A leucine sits on a loop of the target, just past an aspartate and a proline, offering a greasy handhold beside a negative charge. The target is a DUF3194 domain-containing protein from Methanobacteriaceae, and our starting design, a 94-residue minibinder, meets that loop with two helices.

Target sequence: MRKLSDQELDEISELAVKSAETFIYSRVSKKEILDLDIKVELDYDKGLDVDIDIDIKFDPLSKSDNTIAEEAANHAITQIDSYLAD

Starting binder: SKLGEKIEKIKEGDKYILYKKILQIYLLEYRLARLLRYYEEEGGSKERTREILEIYEEKLFGEEFYEDYYEEEYEDFDPEKMFRLYYEIKNLLN

Folding the sequences together gives this model.
Amino acid sequence: MRKLSDQELDEISELAVKSAETFIYSRVSKKEILDLDIKVELDYDKGLDVDIDIDIKFDPLSKSDNTIAEEAANHAITQIDSYLAD
Amino acid sequence: SKLGEKIEKIKEGDKYILYKKILQIYLLEYRLARLLRYYEEEGGSKERTREILEIYEEKLFGEEFYEDYYEEEYEDFDPEKMFRLYYEIKNLLN
């Protein structure tokens, strides 16, 4: 695994956030989400290791869907893998 | 002039802040209307309605800055209606 520059790590973080956010809002209207918090942590101890933590606060009167955050995180990881592929 | 440029930058900043507040008002109007229906038409309890109203109060009166990359269309904008709904619910819960 080649070493990634700080600039490349920032691009990966931004890609992860935007990918997860786009995925979430493609499935759930802004009116149903009270707050959305996406945190990305990158660790390159044994190669690049990506940890994505998504906290969705649904409006109290909306149906909550506890699978969306996991699906969005998985989608973002897939987008990062594609970005890094030659 | 430099003073003229500063005045225009302040005006643009105020317009941008106003736009963000309008977006918050639109979303809160929708949520308040749904909360009123919850209480009046869907059997919502007074206690639960008050809890939800308090959550919306933080967004209405908190100082929150919201970036506008979600590109909003204001189909049904009425800030006076939002405040009327808020105080109507407050009065019903009193």

The structures here are computed, so every effect on binding is a prediction rather than a measurement. Each step mutates the incumbent, the best binder so far, and mutations carry forward only when they improve on it.

We begin with R34K, in the binder's first helix. The arginine forms salt bridges with target E32 and D59, hydrogen-bonds to S62 and leans on that loop leucine, L61. Predicted binding by the variant resembles the incumbent's, so R34 stays. The binder shifts, and the lysine rests against target L61 and bonds to its backbone, perhaps offsetting the lost bridges.

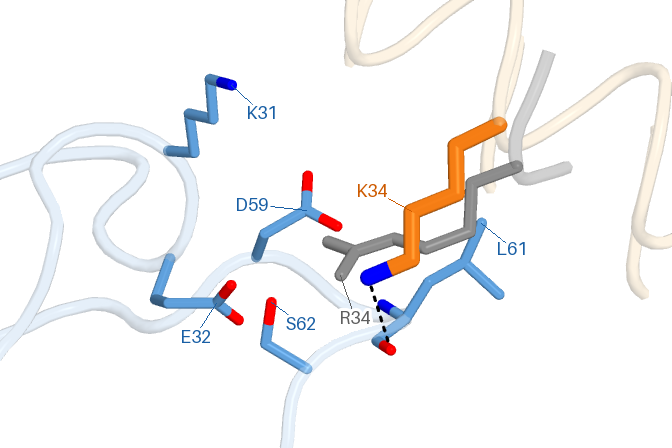
R34K near target K31, E32, D59, L61 and S62, with the old side chain gray, the new one orange and target residues blue. Dashes in these pictures mark polar contacts in a single prediction; some don't hold up in repeat predictions, and the text doesn't count them.

Next door, L35I changes a leucine that also lies against target L61. Introduced into the binder, it compromises the modelled affinity. Isoleucine only grazes L61, which suggests that shape matters here as well as hydrophobicity.

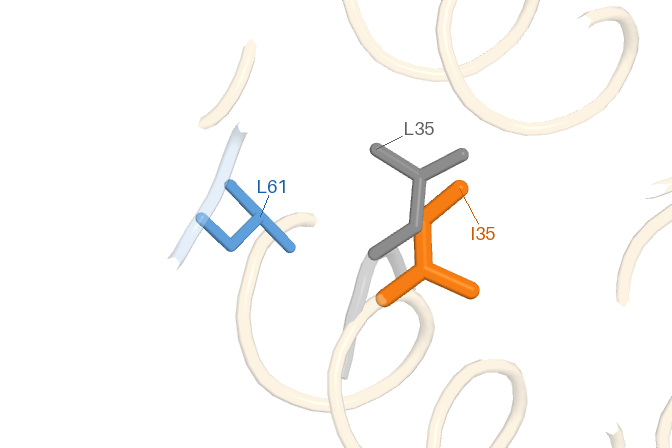
L35I beside target L61.

E58K reverses a charge in the second helix, where the glutamate has no lasting contact with the target. With this mutation, binding is likely to be better, and the variant becomes the incumbent. The lysine finds no partner either, but the binder repositions, and its K9 now forms salt bridges with target D10 and E14. The benefit looks indirect, possibly from presenting less negative charge to an acidic target.

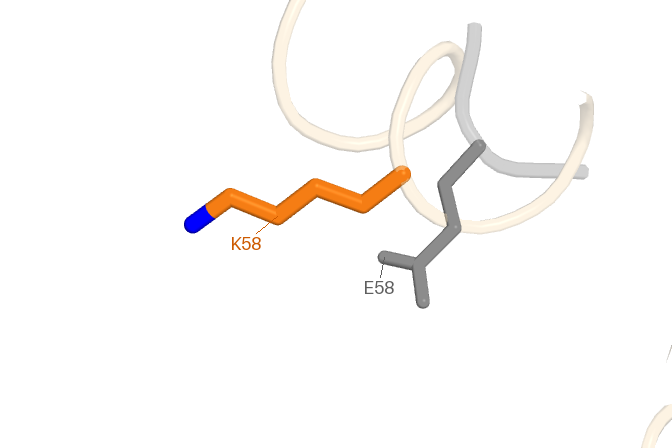
E58K, with no target residue close enough to draw.

K11R alters a lysine in the binder's first strand that touches target D6 and pairs with its charge. Here the computed binding is weaker than the incumbent's. The arginine holds no steady contact, the binder moves, and its K9 loses both salt bridges. Since the charge is unchanged, that rearrangement is the likelier cause.

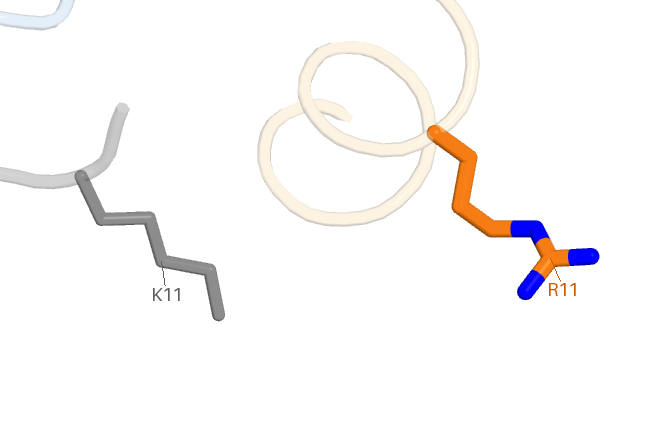
K11R, with the old binder laid onto the new pose and no target residue near enough to show.

The next step combines K15S/R31L/I52Y. Binder K15 pairs with target E41 and touches D43. Binder R31 bonds to the backbone of target K30, K31 and I33, contacts L34 and bridges to D59, while binder I52 sits against target P60 and L61. Together the mutations make predicted binding far weaker. No reliable bound arrangement emerges, so there are no new contacts to inspect, and no single mutation can be blamed.

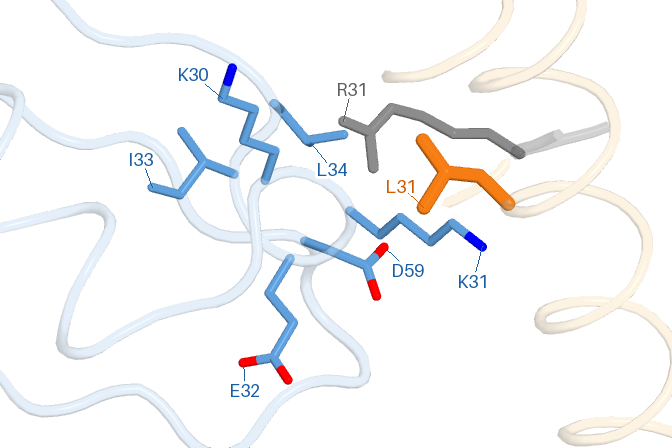
R31L with target K30, K31, E32, I33, L34 and D59.

D14I replaces a loop aspartate that shares a backbone hydrogen bond with target Y44 and nestles against Y44 and D45, despite the latter's matching charge. The variant's modelled binding trails the incumbent's. Isoleucine loses those contacts, and binder K9 gives up its salt bridges as the complex shifts. A hydrophobic side chain may suit this polar spot poorly.

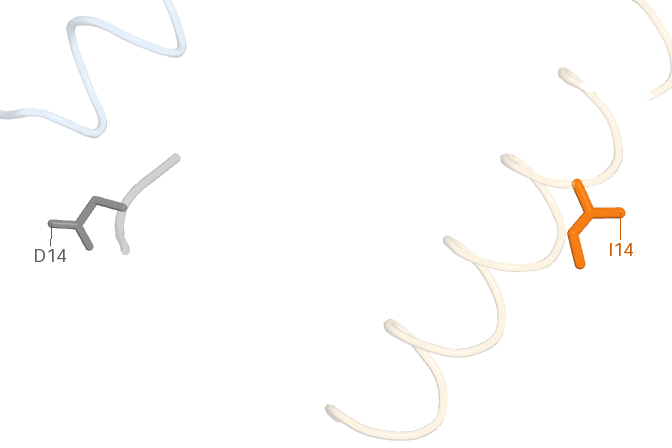
D14I, with the old binder overlaid on the new pose and no target residue within drawing range.

In L18H/Y19E/Y30Q, two mutations fall on the binder's second strand. There L18 touches target S13, E14 and V17 and pairs backbones with V40, while binder Y19 lies on target K39. In the first helix, binder Y30 meets target K31. The trio lowers the expected affinity. Q30 keeps its contact, but H18 and E19 disengage as the binder shifts. That points toward the strand, though the mutations are not tested separately.

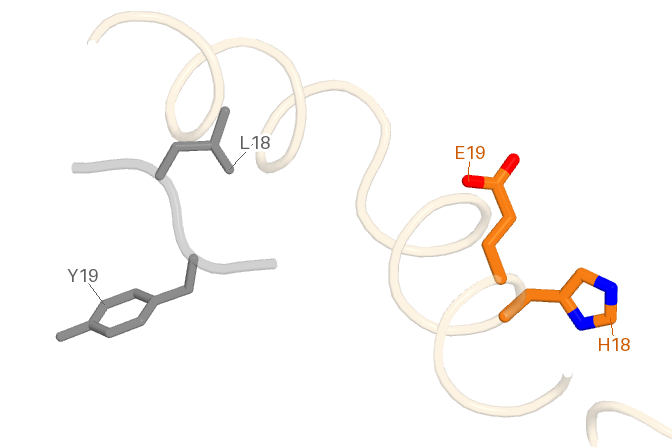
L18H and Y19E, with the old binder laid onto the new pose and no target residue close enough to draw.

Now R31L comes alone, removing the arginine that grips the target's backbone at K30, K31 and I33 and bridges to D59. Binding is likely to be comparable, and the incumbent stands. Leucine settles against target D59, and binder Q24 gains a backbone hydrogen bond with target L34, which may compensate. The earlier collapse of K15S/R31L/I52Y therefore seems to need at least one of the other two mutations.

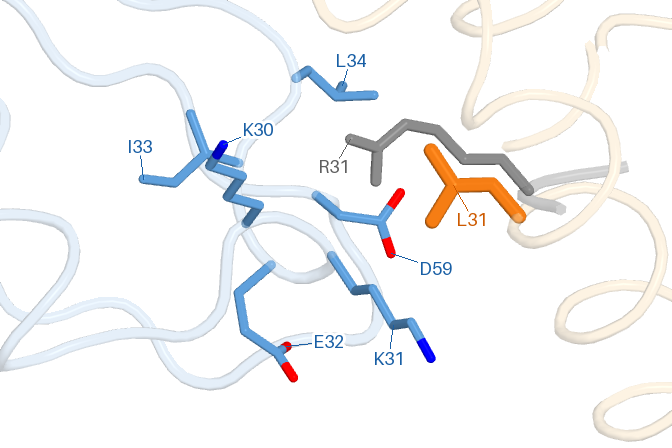
R31L among target K30, K31, E32, I33, L34 and D59.

K9V/K11R/I52T changes the lysine paired with target D10 and E14, the lysine paired with D6, and the isoleucine on P60 and L61. This variant's predicted binding is on par with the incumbent's, so it is set aside. V9 has no steady partner and T52 retains only target P60, but binder R11 reaches target D10, and binder Y16 and R48 add hydrogen bonds. Gains may balance losses, and the effect of K11R apparently depends on its company.

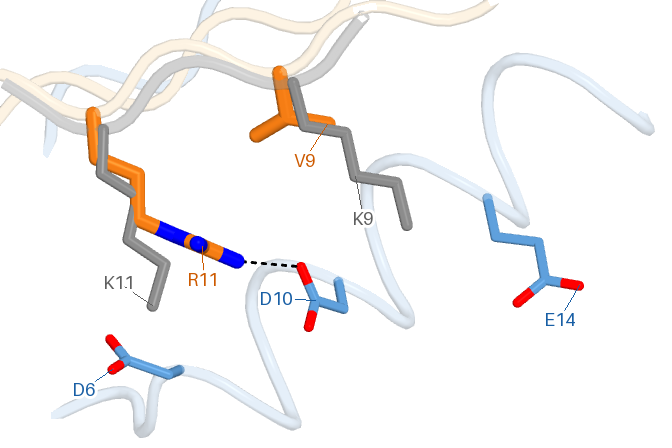
K11R and K9V with target D6, D10 and E14.

Next is K11W/G13Y/Y38I. The lysine pairs with target D6, the glycine's backbone bonds to target Y44, and the tyrosine rests on target L61. These mutations make computed binding much weaker, leaving no trustworthy model of the complex. Crowding from two new aromatic side chains or poorer packing at L61 could be responsible, but this step cannot tell us which.

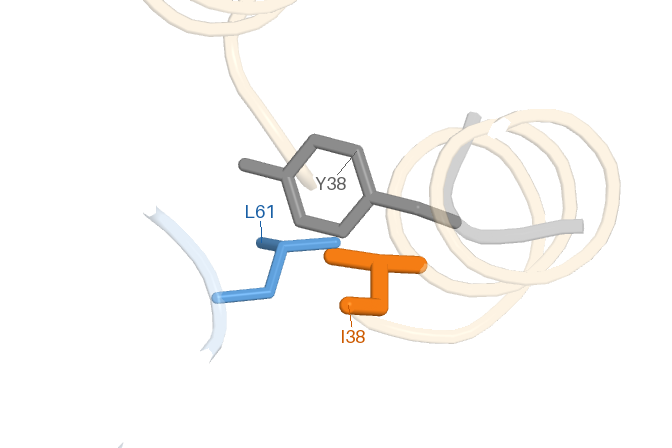
Y38I beside target L61.

L23D puts a charge on a binder loop where leucine only brushes target L34 and D35. The variant's predicted binding surpasses the incumbent's, and L23D joins E58K. The aspartate's one notable neighbor is target D35, a like charge that should repel it, so the contacts do not explain the gain.

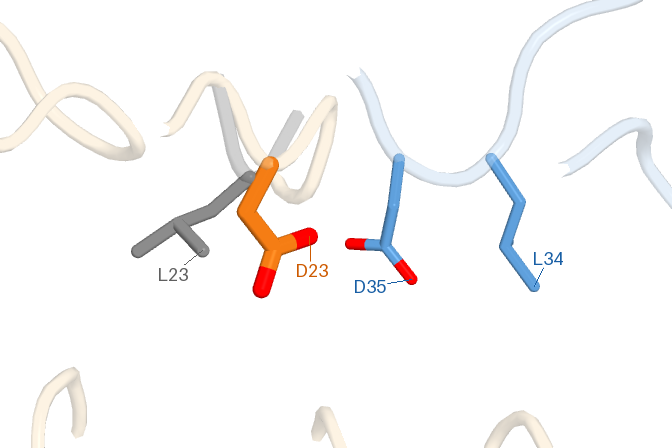
L23D near target L34 and D35.

Y16W enlarges a second-strand residue that touches target L9, D10, S13 and L42, hydrogen-bonds to D10 and pairs backbones with L42. Introduced into the binder, it conserves the modelled affinity and is not kept. Tryptophan preserves the backbone pairing, reaches target D6 and bonds to S13 instead of D10. Either aromatic seems able to fill this space.

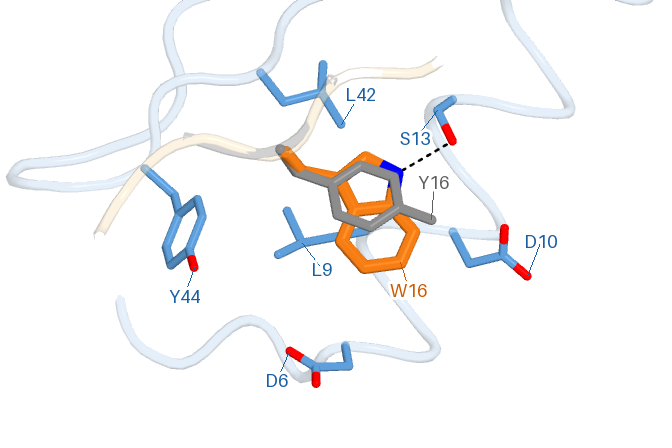
Y16W with target D6, L9, D10, S13, L42 and Y44.

K9E/Q24F/R31K spans three regions. Binder K9 bridges to target D10 and E14, binder Q24 bonds to target Y25 and touches K30, and binder R31 holds target D59 and the backbone around I33. With these mutations, binding is likely to be better, and all three carry forward.

F24 spreads across target Y25, K30, I33, D35 and L36. The binder's new K31 keeps the links to target I33 and D59, and binder I55 now meets target L34 and P60. E9, meanwhile, trades salt bridges for a like charge near target D10. The added packing plausibly outweighs that cost, though no mutation is isolated here.

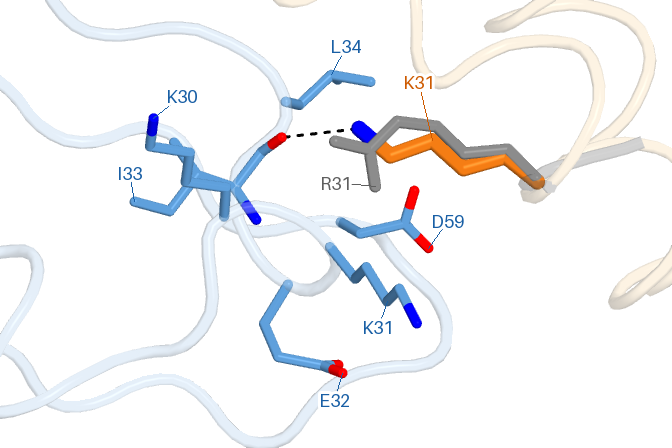
R31K with target K30, K31, E32, I33, L34 and D59.

D14N neutralizes the loop aspartate lying against target Y44 and D45. Its computed binding is level with the incumbent's, so D14 remains. Asparagine keeps the backbone bond to target Y44 and adds a hydrogen bond to D45. Set beside D14I, this suggests that keeping the loop seated matters more than its charge.

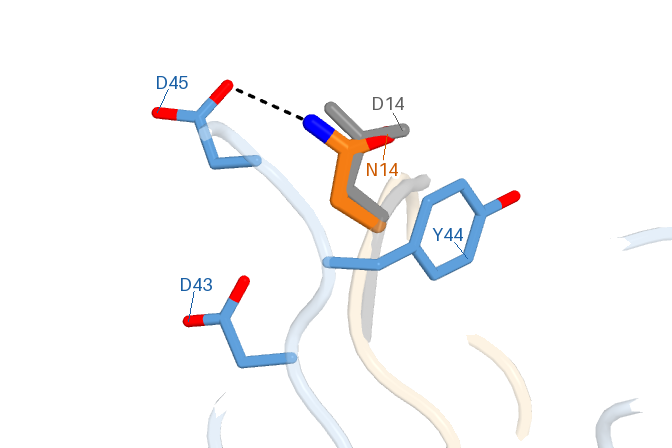
D14N beside target D43, Y44 and D45.

D14T/R34F/L35I revisits that aspartate, along with the arginine bridging to target E32 and D59 and the leucine on target L61. The combination makes predicted binding far weaker. T14 retains the backbone bond to target Y44 and also bonds to D43, but F34 loses both bridges and scarcely reaches target K31, while I35 only skims L61. The helix mutations are the likelier culprits, especially as L35I is unfavorable alone.

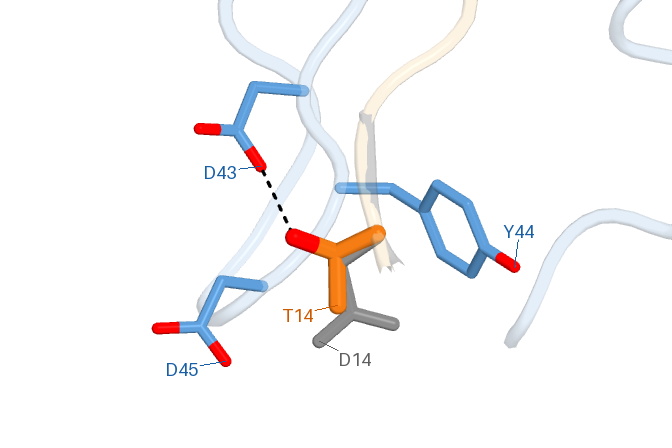
D14T beside target D43, Y44 and D45.

L18I reshapes a strand leucine that now touches target S13 and pairs backbones with V40. Modelled binding resembles that of the incumbent, which stays. Isoleucine maintains the pairing and leans on target V17 and V40, so this position seems more forgiving of shape than binder position 35.

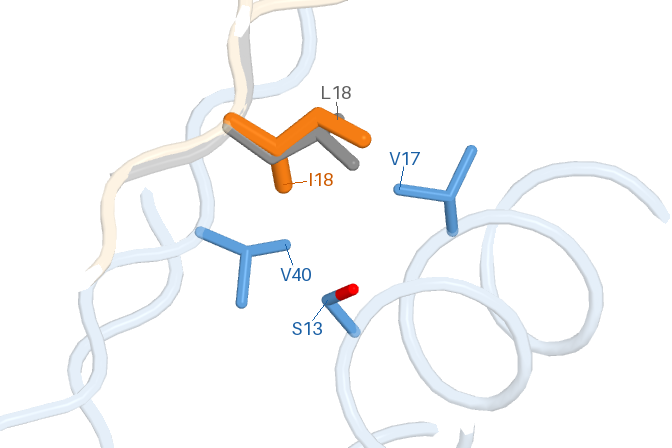
L18I with target S13, V17 and V40.

R34K returns in the current binder, where the arginine bridges to target E32 and D59 and bonds to the backbone of target K31. The expected affinity is again conserved, and R34 is retained. Lysine gives up those links and rests on target L61, implying that the bridges themselves are dispensable, at least while a positive charge remains.

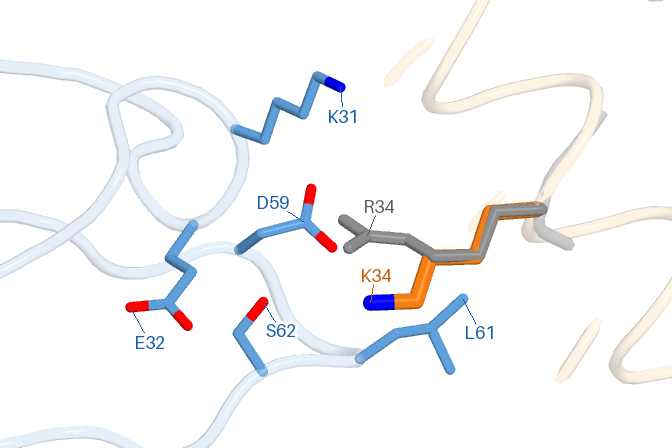
R34K near target K31, E32, D59, L61 and S62.

The best design overall carries K9E/L23D/Q24F/R31K/E58K. It is predicted to bind far better than the start, with a confidently modelled interface.

Final binder: SKLGEKIEEIKEGDKYILYKKIDFIYLLEYKLARLLRYYEEEGGSKERTREILEIYEKKLFGEEFYEDYYEEEYEDFDPEKMFRLYYEIKNLLN

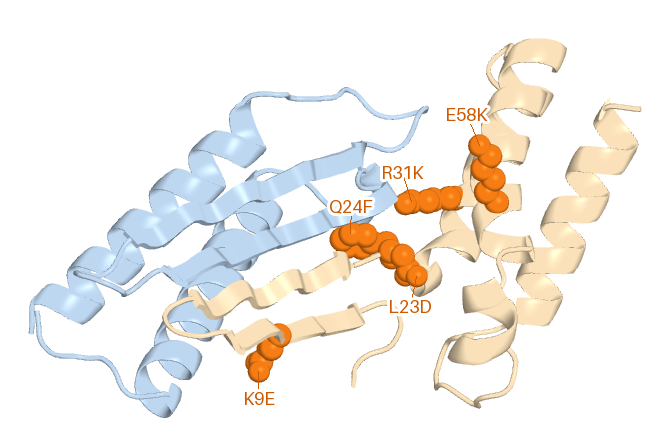
The whole final complex, with the target pale blue, the binder pale orange and side chains that differ from the start as orange spheres.

So what does this target want? The predictions favor a binder that lays a strand alongside the target's own, with binder D14, Y16, L18, K20 and I22 bonding backbone to backbone with target Y44, L42, V40, I38 and L36. Along that stretch, they favor a small polar residue at binder position 14, and accept tyrosine or tryptophan at 16 and leucine or isoleucine at 18. Just beyond, the best design places F24 against the target's Y25, I33 and L36.

At the target's P60 and L61, the models favor hydrophobic cover from binder L35, Y38 and I52, with leucine preferred over isoleucine at 35. Positive side chains at binder positions 31 and 34 complement target E32 and D59, although 31 also tolerates leucine. Binder D23 and K58 are favored for reasons their own contacts leave unclear.

The predictions argue against isoleucine in the loop at 14, and against combinations that pull the second strand away or strip both charge and packing from the first helix. They are more forgiving of a lost salt bridge or a nearby like charge, provided the strand stays paired and the target's L61 stays covered.